Designing an antibody Fv against a helical surface of MMS19

A phenylalanine sits among the helices of this site on MMS19, a nucleotide excision repair protein from the Leotiomyceta fungi, and the starting antibody Fv meets it with aromatic rings of its own. Around it lies a patch of aliphatic side chains bordered by polar and charged ones. All structures and outcomes here are computed, and none comes from a measurement.

Target sequence: MAELQDFMLVAEKDRDEAMRIAGVVASKLESKQTTLIDIVKSLGEYINDEDASIRGKAVSYLTAVIIALPDKFLSRQQIQVLTTFFCARIEDGGSITGLRTLHGMERFDKSMAQDTFRA

Starting design: VH: QVQLQQSGPRLVRPSQTLSLTCAISGDSINKYFLAWSWIRQSPSRGLEWLGRTYYQARWRNDYAVSVKSRITVNPDTSRNQFTLQLNSVTPEDTALYYCARGVGILPLYYFDYWGQGTLVTVSS VL: QSALTQPASVSGSPGQSITISCTGTSSDVLKDNPVSWYQQHPDKAPKVLLYDDSRRPSGVSSRFSGSKSGNTASLTISGLQAEDQADYHCSSALSISYIVFGGGTKLTVL

Computed backbone of the complex, before any changes:
């Protein structure tokens, strides 16, 4: 998706523009112009890239989109799955972005995030 | 182009273990946002999801409650394939078995590529 | 019975539109759970037509469309063609270990 490509270009260079791009994606989720499945499909090549910098930017993109979503937008099940994903990213590389996303996920379900992280 | 190629025996005797293999070409089995499932089909039950394996920092499994005590789904990254083991089969396990790739984020997957199917008969 | 109910069969003539329904057997089952649809020709594996209620993967004709209202999802096939004669299955992932398919609908093109 065009937003993802734009985000990847500016992610470490222009934080305000990166967050604006993520906000546009969050708005598309709210208006059903896109879906969570379509977002994770677009991330597939980036999150599986052999370059850790590219993988880190992909995690940052998903993090920024989730943080821009309104309260209660994500279901309990979606929170559980995303928490497991971000915990795996911490195990895979100690990403500070993963830790920030877990803290952001706490506004949806603190008990769920806590149990997964302790694994 | 992603392809899933199934192999395994078509006749299994009751109480034995049904074993099937699904080999993947055109993609790597150990990628995030993919899950590798076994699904079977019979006239009496239609399509029935059995279980999956997927990679998130380590290999993980989810199994349908109906078969959880008898099923194992194992990845083999060196051969880029995954297997089904279903123990203690009965004639009720006679079905057309499919492997399938799911894409999405658990449990929000849809099955975008399917194997060709293997008809397994459980009979004396 | 499956947790998702489909009509056993539907029929239509070439050029017409038809709709296949998929309804949760308990209220609100599909309200918050996305539905996918699969086409299956005889002796062939299923092929995905729609996911996330209404999204088409690349390579699927725009004649296939989907919607969901409350606890009922619908697949609509417009401009019906002979090759559309097949079985159609709905599916939803209700939890990590509870993934269901509808009983299937046989479409006959007359």
């Amino acid at each position: 998706m065009a937003e993802l490509q734009d985000f990847m270009l500016v992610a470490e260079k222009d934080r305000d523009e990166a967050m604006r791009i993520a906000g546009v994606v969050a708005s598309k989720l709210e208006s059903k112009q896109t879906t969570l499945i379509d977002i994770v499909k677009s991330l597939g090549e980036y999150i599986n890239d052999e370059d850790a910098s590219i993988r880190g930017k992909a995690v940052s993109y998903l993090t920024a989109v989730i943080i821009a979503l309104p309260d209660k937008f994500l279901s309990r099940q979606q929170i559980q799955v995303l928490t497991t994903f971000f915990c795996a990213r911490i195990e895979d590389g100690g990403s500070i972005t993963g830790l920030r996303t877990l803290h952001g996920m706490e506004r949806f379900d603190k008990s769920m995030a806590q149990d997964t992280f302790r694994a | 182009q992603v392809q899933l190629q199934q192999s395994g025996p078509r006749l299994v005797r009751p109480s034995q273990t049904l074993s099937l293999t699904c080999a993947i070409s055109g993609d790597s089995i150990n990628k995030y946002f993919l899950a590798w499932s076994w699904i079977r089909q019979s006239p009496s039950r239609g399509l029935e999801w059995l279980g999956r394996t997927y990679y998130q920092a380590r290999w993980r499994n989810d199994y349908a409650v109906s078969v959880k005590s008898r099923i194992t789904v194992n990845p083999d990254t060196s051969r880029n394939q995954f297997t089904l083991q279903l123990n203690s089969v009965t004639p009720e396990d006679t079905a057309l078995y499919y492997c399938a790739r799911g894409v999405g984020i658990l449990p929000l997957y849809y099955f975008d590529y399917w194997g060709q199917g293997t008809l397994v008969t459980v009979s004396s | 019975q499956s947790a998702l109910t489909q009509p056993a069969s539907v029929s239509g003539s070439p050029g017409q539109s038809i709709t296949i329904s998929c309804t949760g057997t308990s209220s609100d089952v599909l309200k918050d759970n996305p539905v996918s649809w699969y086409q299956q020709h005889p002796d062939k594996a299923p092929k995905v037509l729609l996911y996330d209620d209404s999204r088409r993967p690349s390579g699927v004709s725009s004649r296939f469309s989907g919607s969901k209202s409350g606890n009922t999802a619908s697949l609509t096939i417009s401009g019906l063609q002979a090759e559309d004669q097949a079985d159609y299955h709905c599916s939803s992932a209700l939890s990590i270990s509870y993934i269901v398919f509808g009983g299937g609908t046989k479409l006959t093109v007359l």

Numbering runs sequentially along each chain and follows no antibody scheme. The phenylalanine is target F85, and the patch includes target I37, V40, I47 and V81. The heavy-chain loops CDR-H1 and CDR-H3 cover it, while CDR-H2 reaches target A88 and E91 and the light chain lies against target T35, I37 and D38.

The first design makes heavy-chain L106E + L108V in CDR-H3, where L106 only grazes target V81 and L108 rests on target I37. The pair is predicted to impair binding severely. No reliable bound structure emerges, so the new contacts are unknown. A charge near hydrophobic surface could be costly, as could a shorter side chain, and this design cannot separate the two.

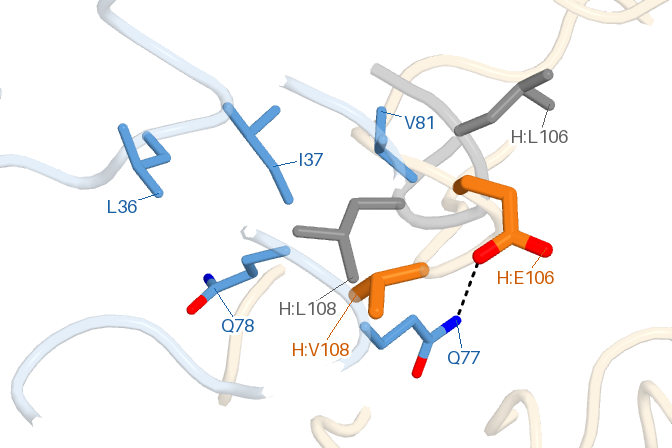
Heavy-chain L106E + L108V near target I37, Q77 and V81, with old side chains gray, new ones orange and target residues blue. Dashes in these pictures mark polar contacts in a single prediction; only those that persist from model to model count as bonds in the text.

Heavy-chain F33M replaces the CDR-H1 ring that lies against target V40, I47 and F85. The predicted effect is strongly negative, and the antibody can no longer be placed with confidence. Methionine is also hydrophobic, so the ring's breadth and rigidity probably matter here.

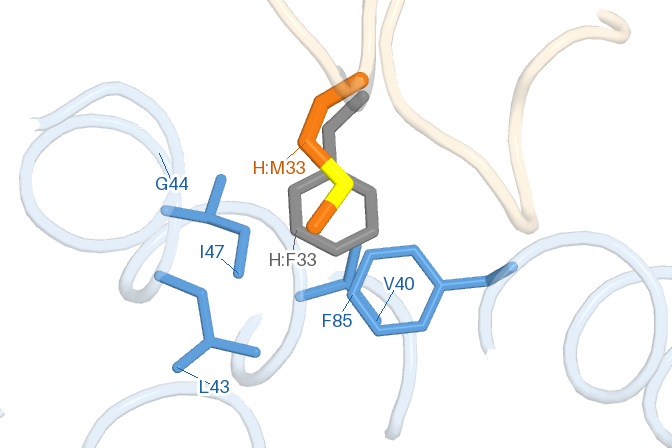
Heavy-chain F33M with target V40, L43, I47 and F85.

Heavy-chain Y32L + F33L changes that ring and its neighbor. Y32 contacts target I47, F85 and R89, and its backbone hydrogen-bonds to target N48. This design is predicted to be damaging, with no dependable model of the complex. Leucines may cover the surface less well than aromatics, although neither mutation is tested alone.

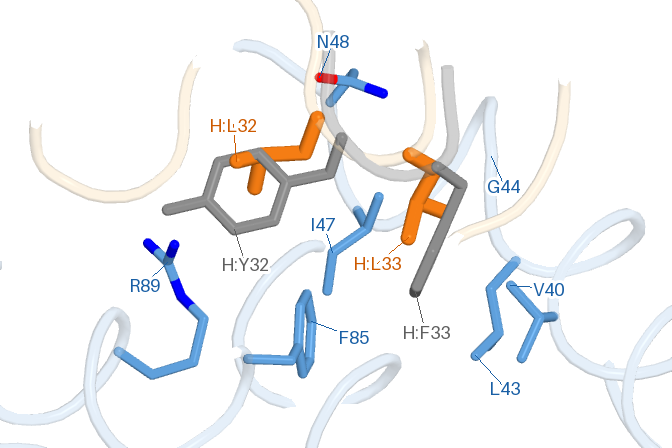
Heavy-chain Y32L + F33L with target V40, I47, N48, F85 and R89.

Next comes light-chain D52H + L94T. D52, in CDR-L2, hydrogen-bonds to target T35 and touches target I37, while L94, in CDR-L3, just brushes target Q77. The mutations are predicted to impair binding greatly and leave the pose uncertain. Losing the aspartate's hydrogen bond is a plausible cause, but L94T may contribute.

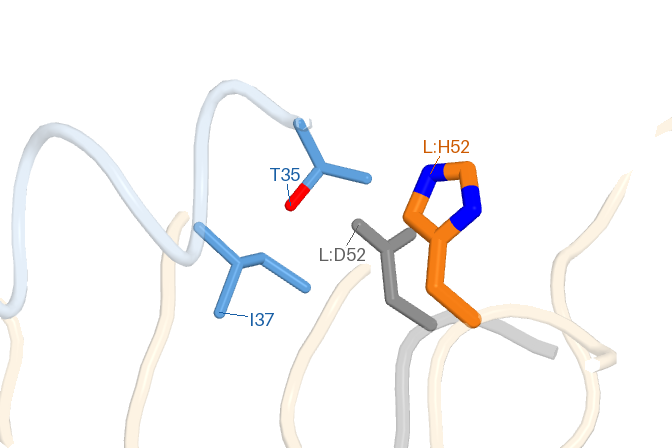
Light-chain D52H beside target T35 and I37.

Heavy-chain L108I moves the branch point of the side chain resting on target I37. It is predicted to be tolerated, with essentially no change, and the starting sequence remains the best design so far. Isoleucine keeps the same contact, which suggests that either shape serves at this size.

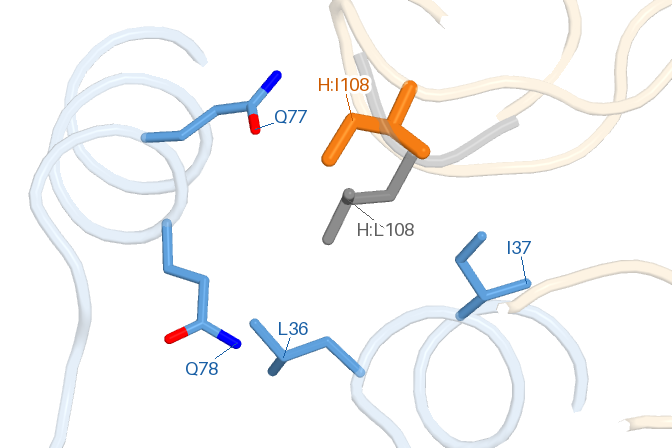
Heavy-chain L108I with target L36, I37, Q77 and Q78.

Light-chain S95Y puts a large ring in place of a CDR-L3 serine that has no consistent contact with the target. The predicted effect is large and negative. No convincing complex is found, and the contacts do not explain why. Tyrosine might crowd the interface or disturb its own loop.

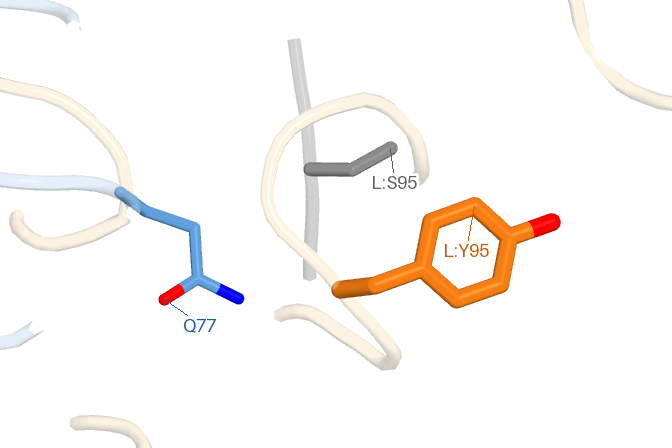
Light-chain S95Y near target Q77.

Heavy-chain R58S + light-chain R55G removes two arginines. The first forms a salt bridge with target E91. The second forms one with target D38, lies against target T35 and hydrogen-bonds to the backbone of target Q33. Together the mutations are predicted to be very damaging, and the bound arrangement is unresolved. Losing both charge pairs may be responsible, and glycine may also loosen CDR-L2.

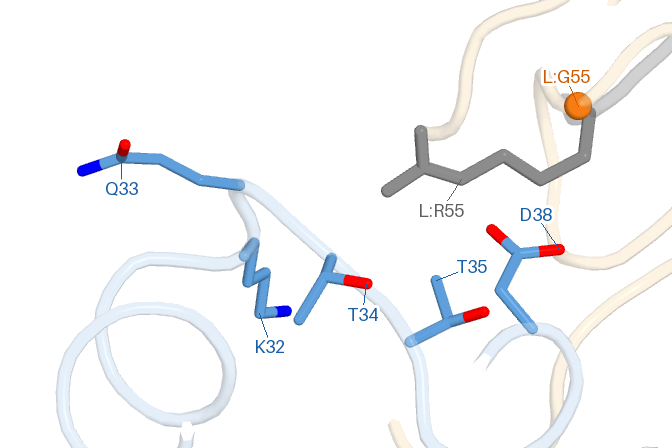
Light-chain R55G with target Q33, T35 and D38.

Heavy-chain Q56M + R60W alters CDR-H2, where Q56 skims target T84, F85 and A88 and R60 hardly reaches target E91. The design is predicted to impair binding and gives no trustworthy pose. Exchanging a positive charge for a bulky ring near a glutamate could be unfavorable, but the methionine's share is unknown.

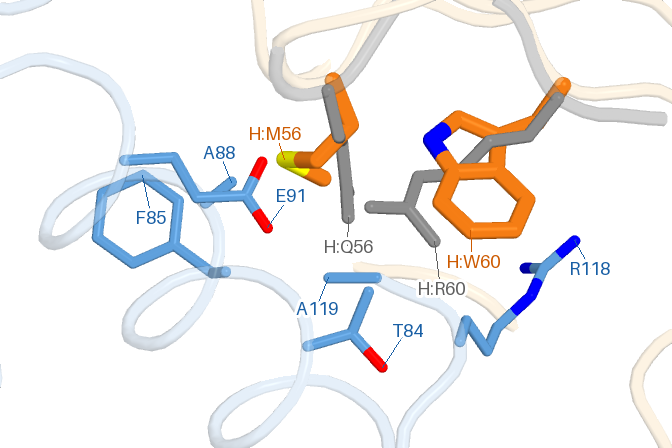
Heavy-chain Q56M + R60W with target T84, F85, A88 and E91.

Heavy-chain Q56L + light-chain R55H revisits the glutamine near target F85 and the arginine paired with target D38. This combination is predicted to improve binding, and both mutations are carried forward in the best design so far. Heavy-chain L56 settles against target T84 and F85, while light-chain H55 keeps only the contact with target T35. Elsewhere, heavy-chain P107 leaves target V81, and target K41 loses its packing with heavy-chain Y110 and its hydrogen bond to light-chain Y51. The new hydrophobic contact plausibly outweighs these losses, and the salt bridge to target D38 appears dispensable in this setting.

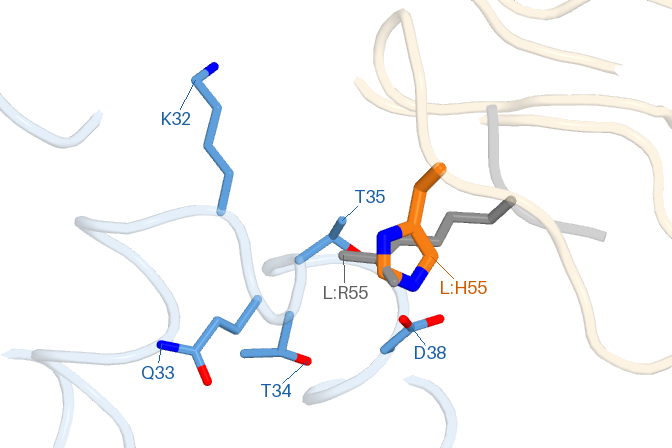
Light-chain R55H with target Q33, T35 and D38.

Light-chain H55W enlarges the ring now lying on target T35. The predicted effect is negative. Tryptophan spreads across target K32, Q33, T34 and T35, so touching more of the target is no guarantee of a gain. This polar stretch may offer little reward for being covered by a large hydrophobic ring.

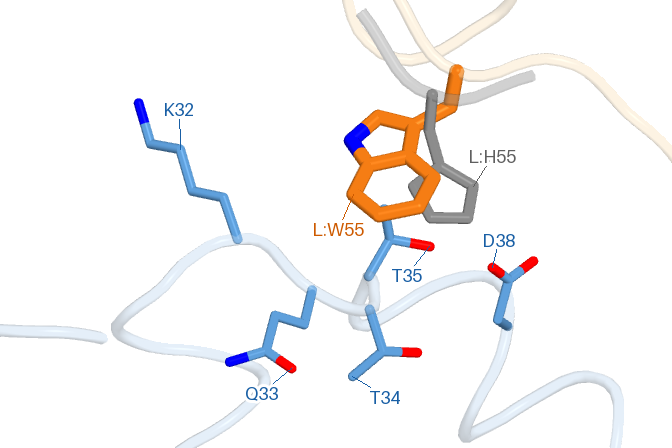
Light-chain H55W with target K32, Q33, T34 and T35.

Heavy-chain I105L + Y110H returns to CDR-H3. I105 nestles among target L36, V40, V81 and L82, and Y110 touches target I37 and hydrogen-bonds to target K41. The pair is predicted to be damaging, and its contacts cannot be modelled reliably. Leucine may fit the hydrophobic patch less closely, or histidine may fall short of the tyrosine's partners.

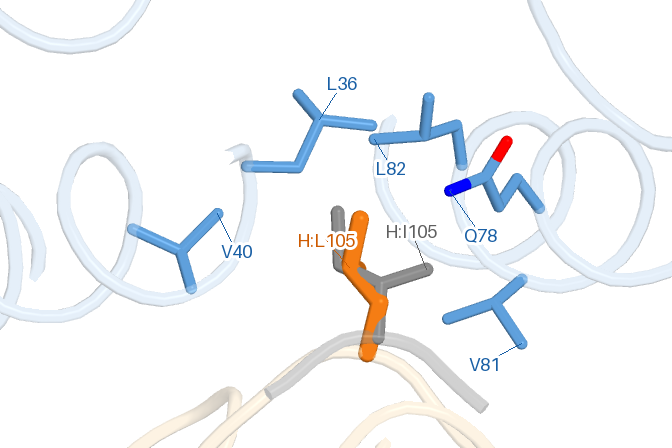
Heavy-chain I105L among target L36, V40, V81 and L82.

Heavy-chain P107L replaces a CDR-H3 proline that leans on target Q77. It is predicted to be advantageous and joins the best design so far. Leucine keeps that contact and also reaches target V81. Other heavy-chain residues adjust: Y32 gains packing with target N48 and F33 with target L43, L56 trades target T84 for A88, and I105 lets go of target L36 and V40. The gain belongs to this one mutation and probably reflects better hydrophobic coverage, though freeing the backbone from proline could also help.

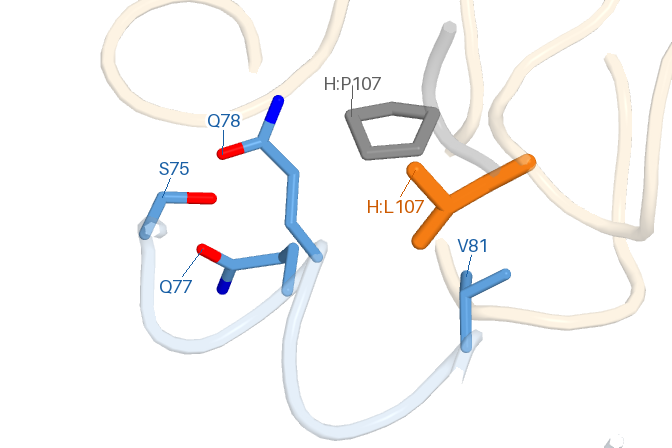
Heavy-chain P107L with target S75, Q77, Q78 and V81.

Heavy-chain L56Q + L108D makes two leucines polar. At this stage L56 contacts target F85 and A88, and L108 contacts target L36, I37, Q78 and V81. The design is predicted to impair binding sharply. The restored glutamine makes only glancing contact, while the aspartate stays on target I37 and hydrogen-bonds to target Q78 but gives up target L36 and V81. Lost hydrophobic packing is the likely cost.

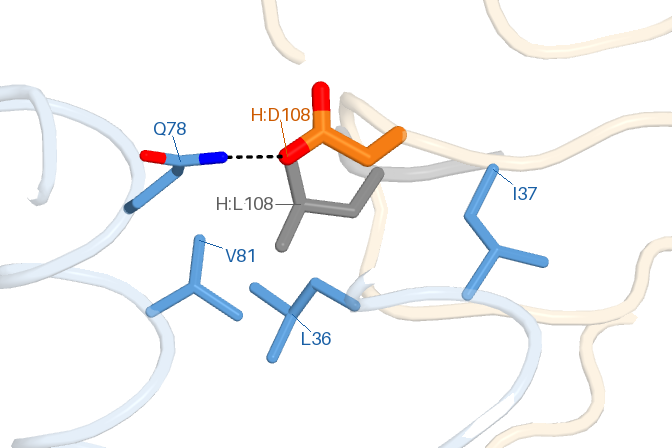
Heavy-chain L108D with target L36, I37, Q78 and V81.

Heavy-chain L108D is then made alone, replacing the same leucine on target L36, I37, Q78 and V81. The predicted effect is negative, though less so than for the pair. Aspartate touches target I37 and Q78 and again hydrogen-bonds to the latter, which apparently does not repay placing a charge against hydrophobic surface. The two designs differ only at heavy-chain position 56, so the comparison also supports leucine over glutamine there.

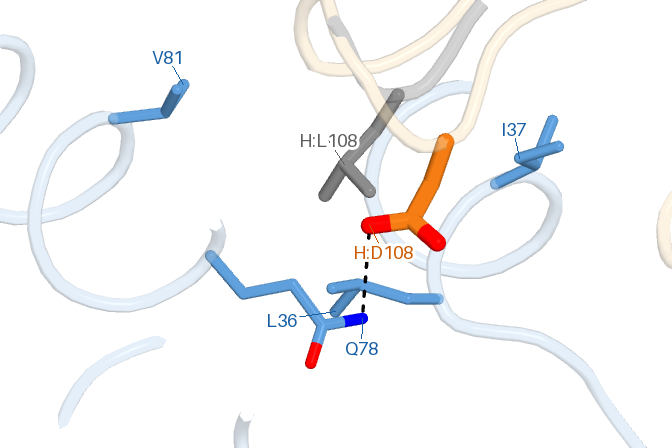
Heavy-chain L108D beside target L36, I37, Q78 and V81.

Heavy-chain L106G removes a side chain that now rests on target V81 and T84. The predicted effect is about neutral, and the mutation is not kept. Glycine scarcely meets the target, and the antibody shifts. Heavy-chain F33 loses target L43 and I47, while heavy-chain V103 gains target I37 and heavy-chain D112 forms a salt bridge with target K41. Such gains may offset the losses, so an unchanged outcome need not mean an unchanged interface.

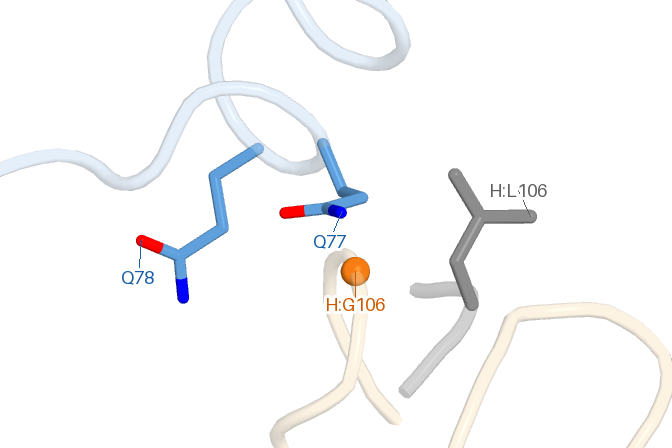
Heavy-chain L106G near target Q77 and Q78, with the old binder laid onto the new pose.

In heavy-chain R58L + V103Y, the arginine being replaced is by now only loosely in touch with target E91, and the valine sits against target K41. The design is predicted to be highly damaging, with no well-defined complex. Tyrosine may be too large for the valine's space, or the arginine's charge may matter more than its faint contact suggests.

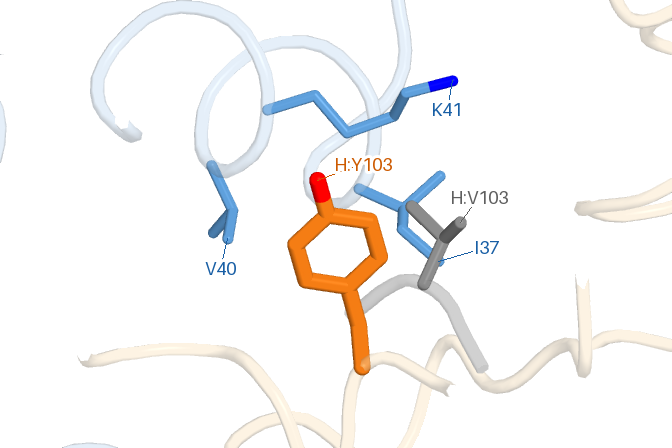
Heavy-chain V103Y with target I37, V40 and K41.

Heavy-chain Y32W + Y110E replaces two tyrosines. Y32 lies on target I47, N48 and F85 and hydrogen-bonds to target R89, while Y110 touches target I37. The pair is predicted to improve binding, and both mutations are kept. W32 spans target I47, F85, A88, R89 and D92, with a backbone hydrogen bond to target N48, and E110 forms a salt bridge with target K41. Heavy-chain R58 regains its salt bridge with target E91, although heavy-chain L56 loses its packing on target F85 and A88. The broader ring and the new charge pair are both plausible contributors, and neither can be credited alone.

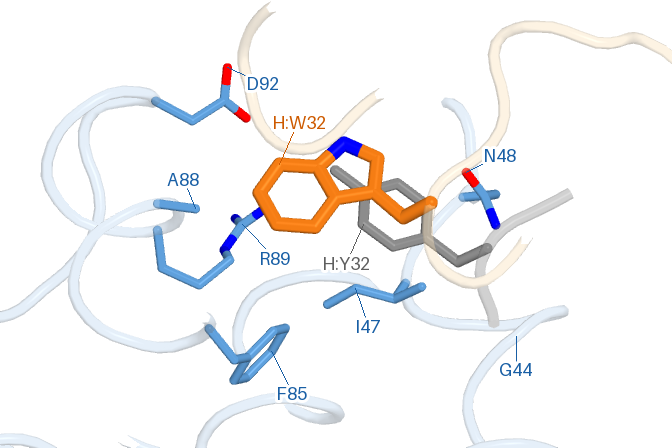
Heavy-chain Y32W with target I47, N48, F85, A88, R89 and D92.

This last design is the best overall, carrying heavy-chain Y32W + Q56L + P107L + Y110E and light-chain R55H. It is predicted to bind far better than the starting design, and its interface is modelled with confidence.

Final design: VH: QVQLQQSGPRLVRPSQTLSLTCAISGDSINKWFLAWSWIRQSPSRGLEWLGRTYYLARWRNDYAVSVKSRITVNPDTSRNQFTLQLNSVTPEDTALYYCARGVGILLLYEFDYWGQGTLVTVSS VL: QSALTQPASVSGSPGQSITISCTGTSSDVLKDNPVSWYQQHPDKAPKVLLYDDSHRPSGVSSRFSGSKSGNTASLTISGLQAEDQADYHCSSALSISYIVFGGGTKLTVL

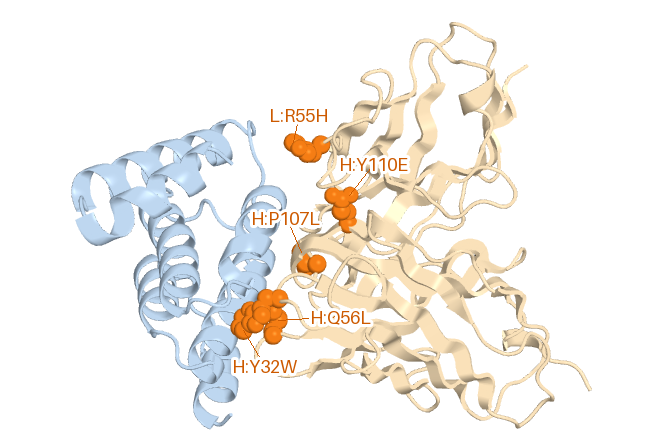
The whole final complex, with the target pale blue, the binder pale orange and the side chains that differ from the start as orange spheres.

The predictions favor a binder with aromatic rings over target I47 and F85: phenylalanine at heavy-chain position 33 and a large ring at position 32, where tryptophan is part of the best combination. Beside them they favor aliphatic CDR-H3 side chains over target L36, I37, V40 and V81, with isoleucine at heavy-chain position 105, leucine at 107, and leucine or isoleucine at 108. Heavy-chain position 106 can lose its side chain, with a shift in pose. Leucine is preferred to glutamine at heavy-chain position 56, although that evidence precedes the last change in its contacts.

At the rim, the favored design matches charges, setting heavy-chain E110 against target K41 and heavy-chain R58 and R60 against target E91, while light-chain Y51, D52 and H55 cover target T35, I37 and D38. The predictions argue against acidic residues in the hydrophobic tip of CDR-H3, nonaromatic replacements for the CDR-H1 rings, tryptophan at light-chain position 55 and tyrosine at light-chain position 95. Removing the CDR-H2 arginines or light-chain D52 also looks risky, though those mutations appear only alongside others.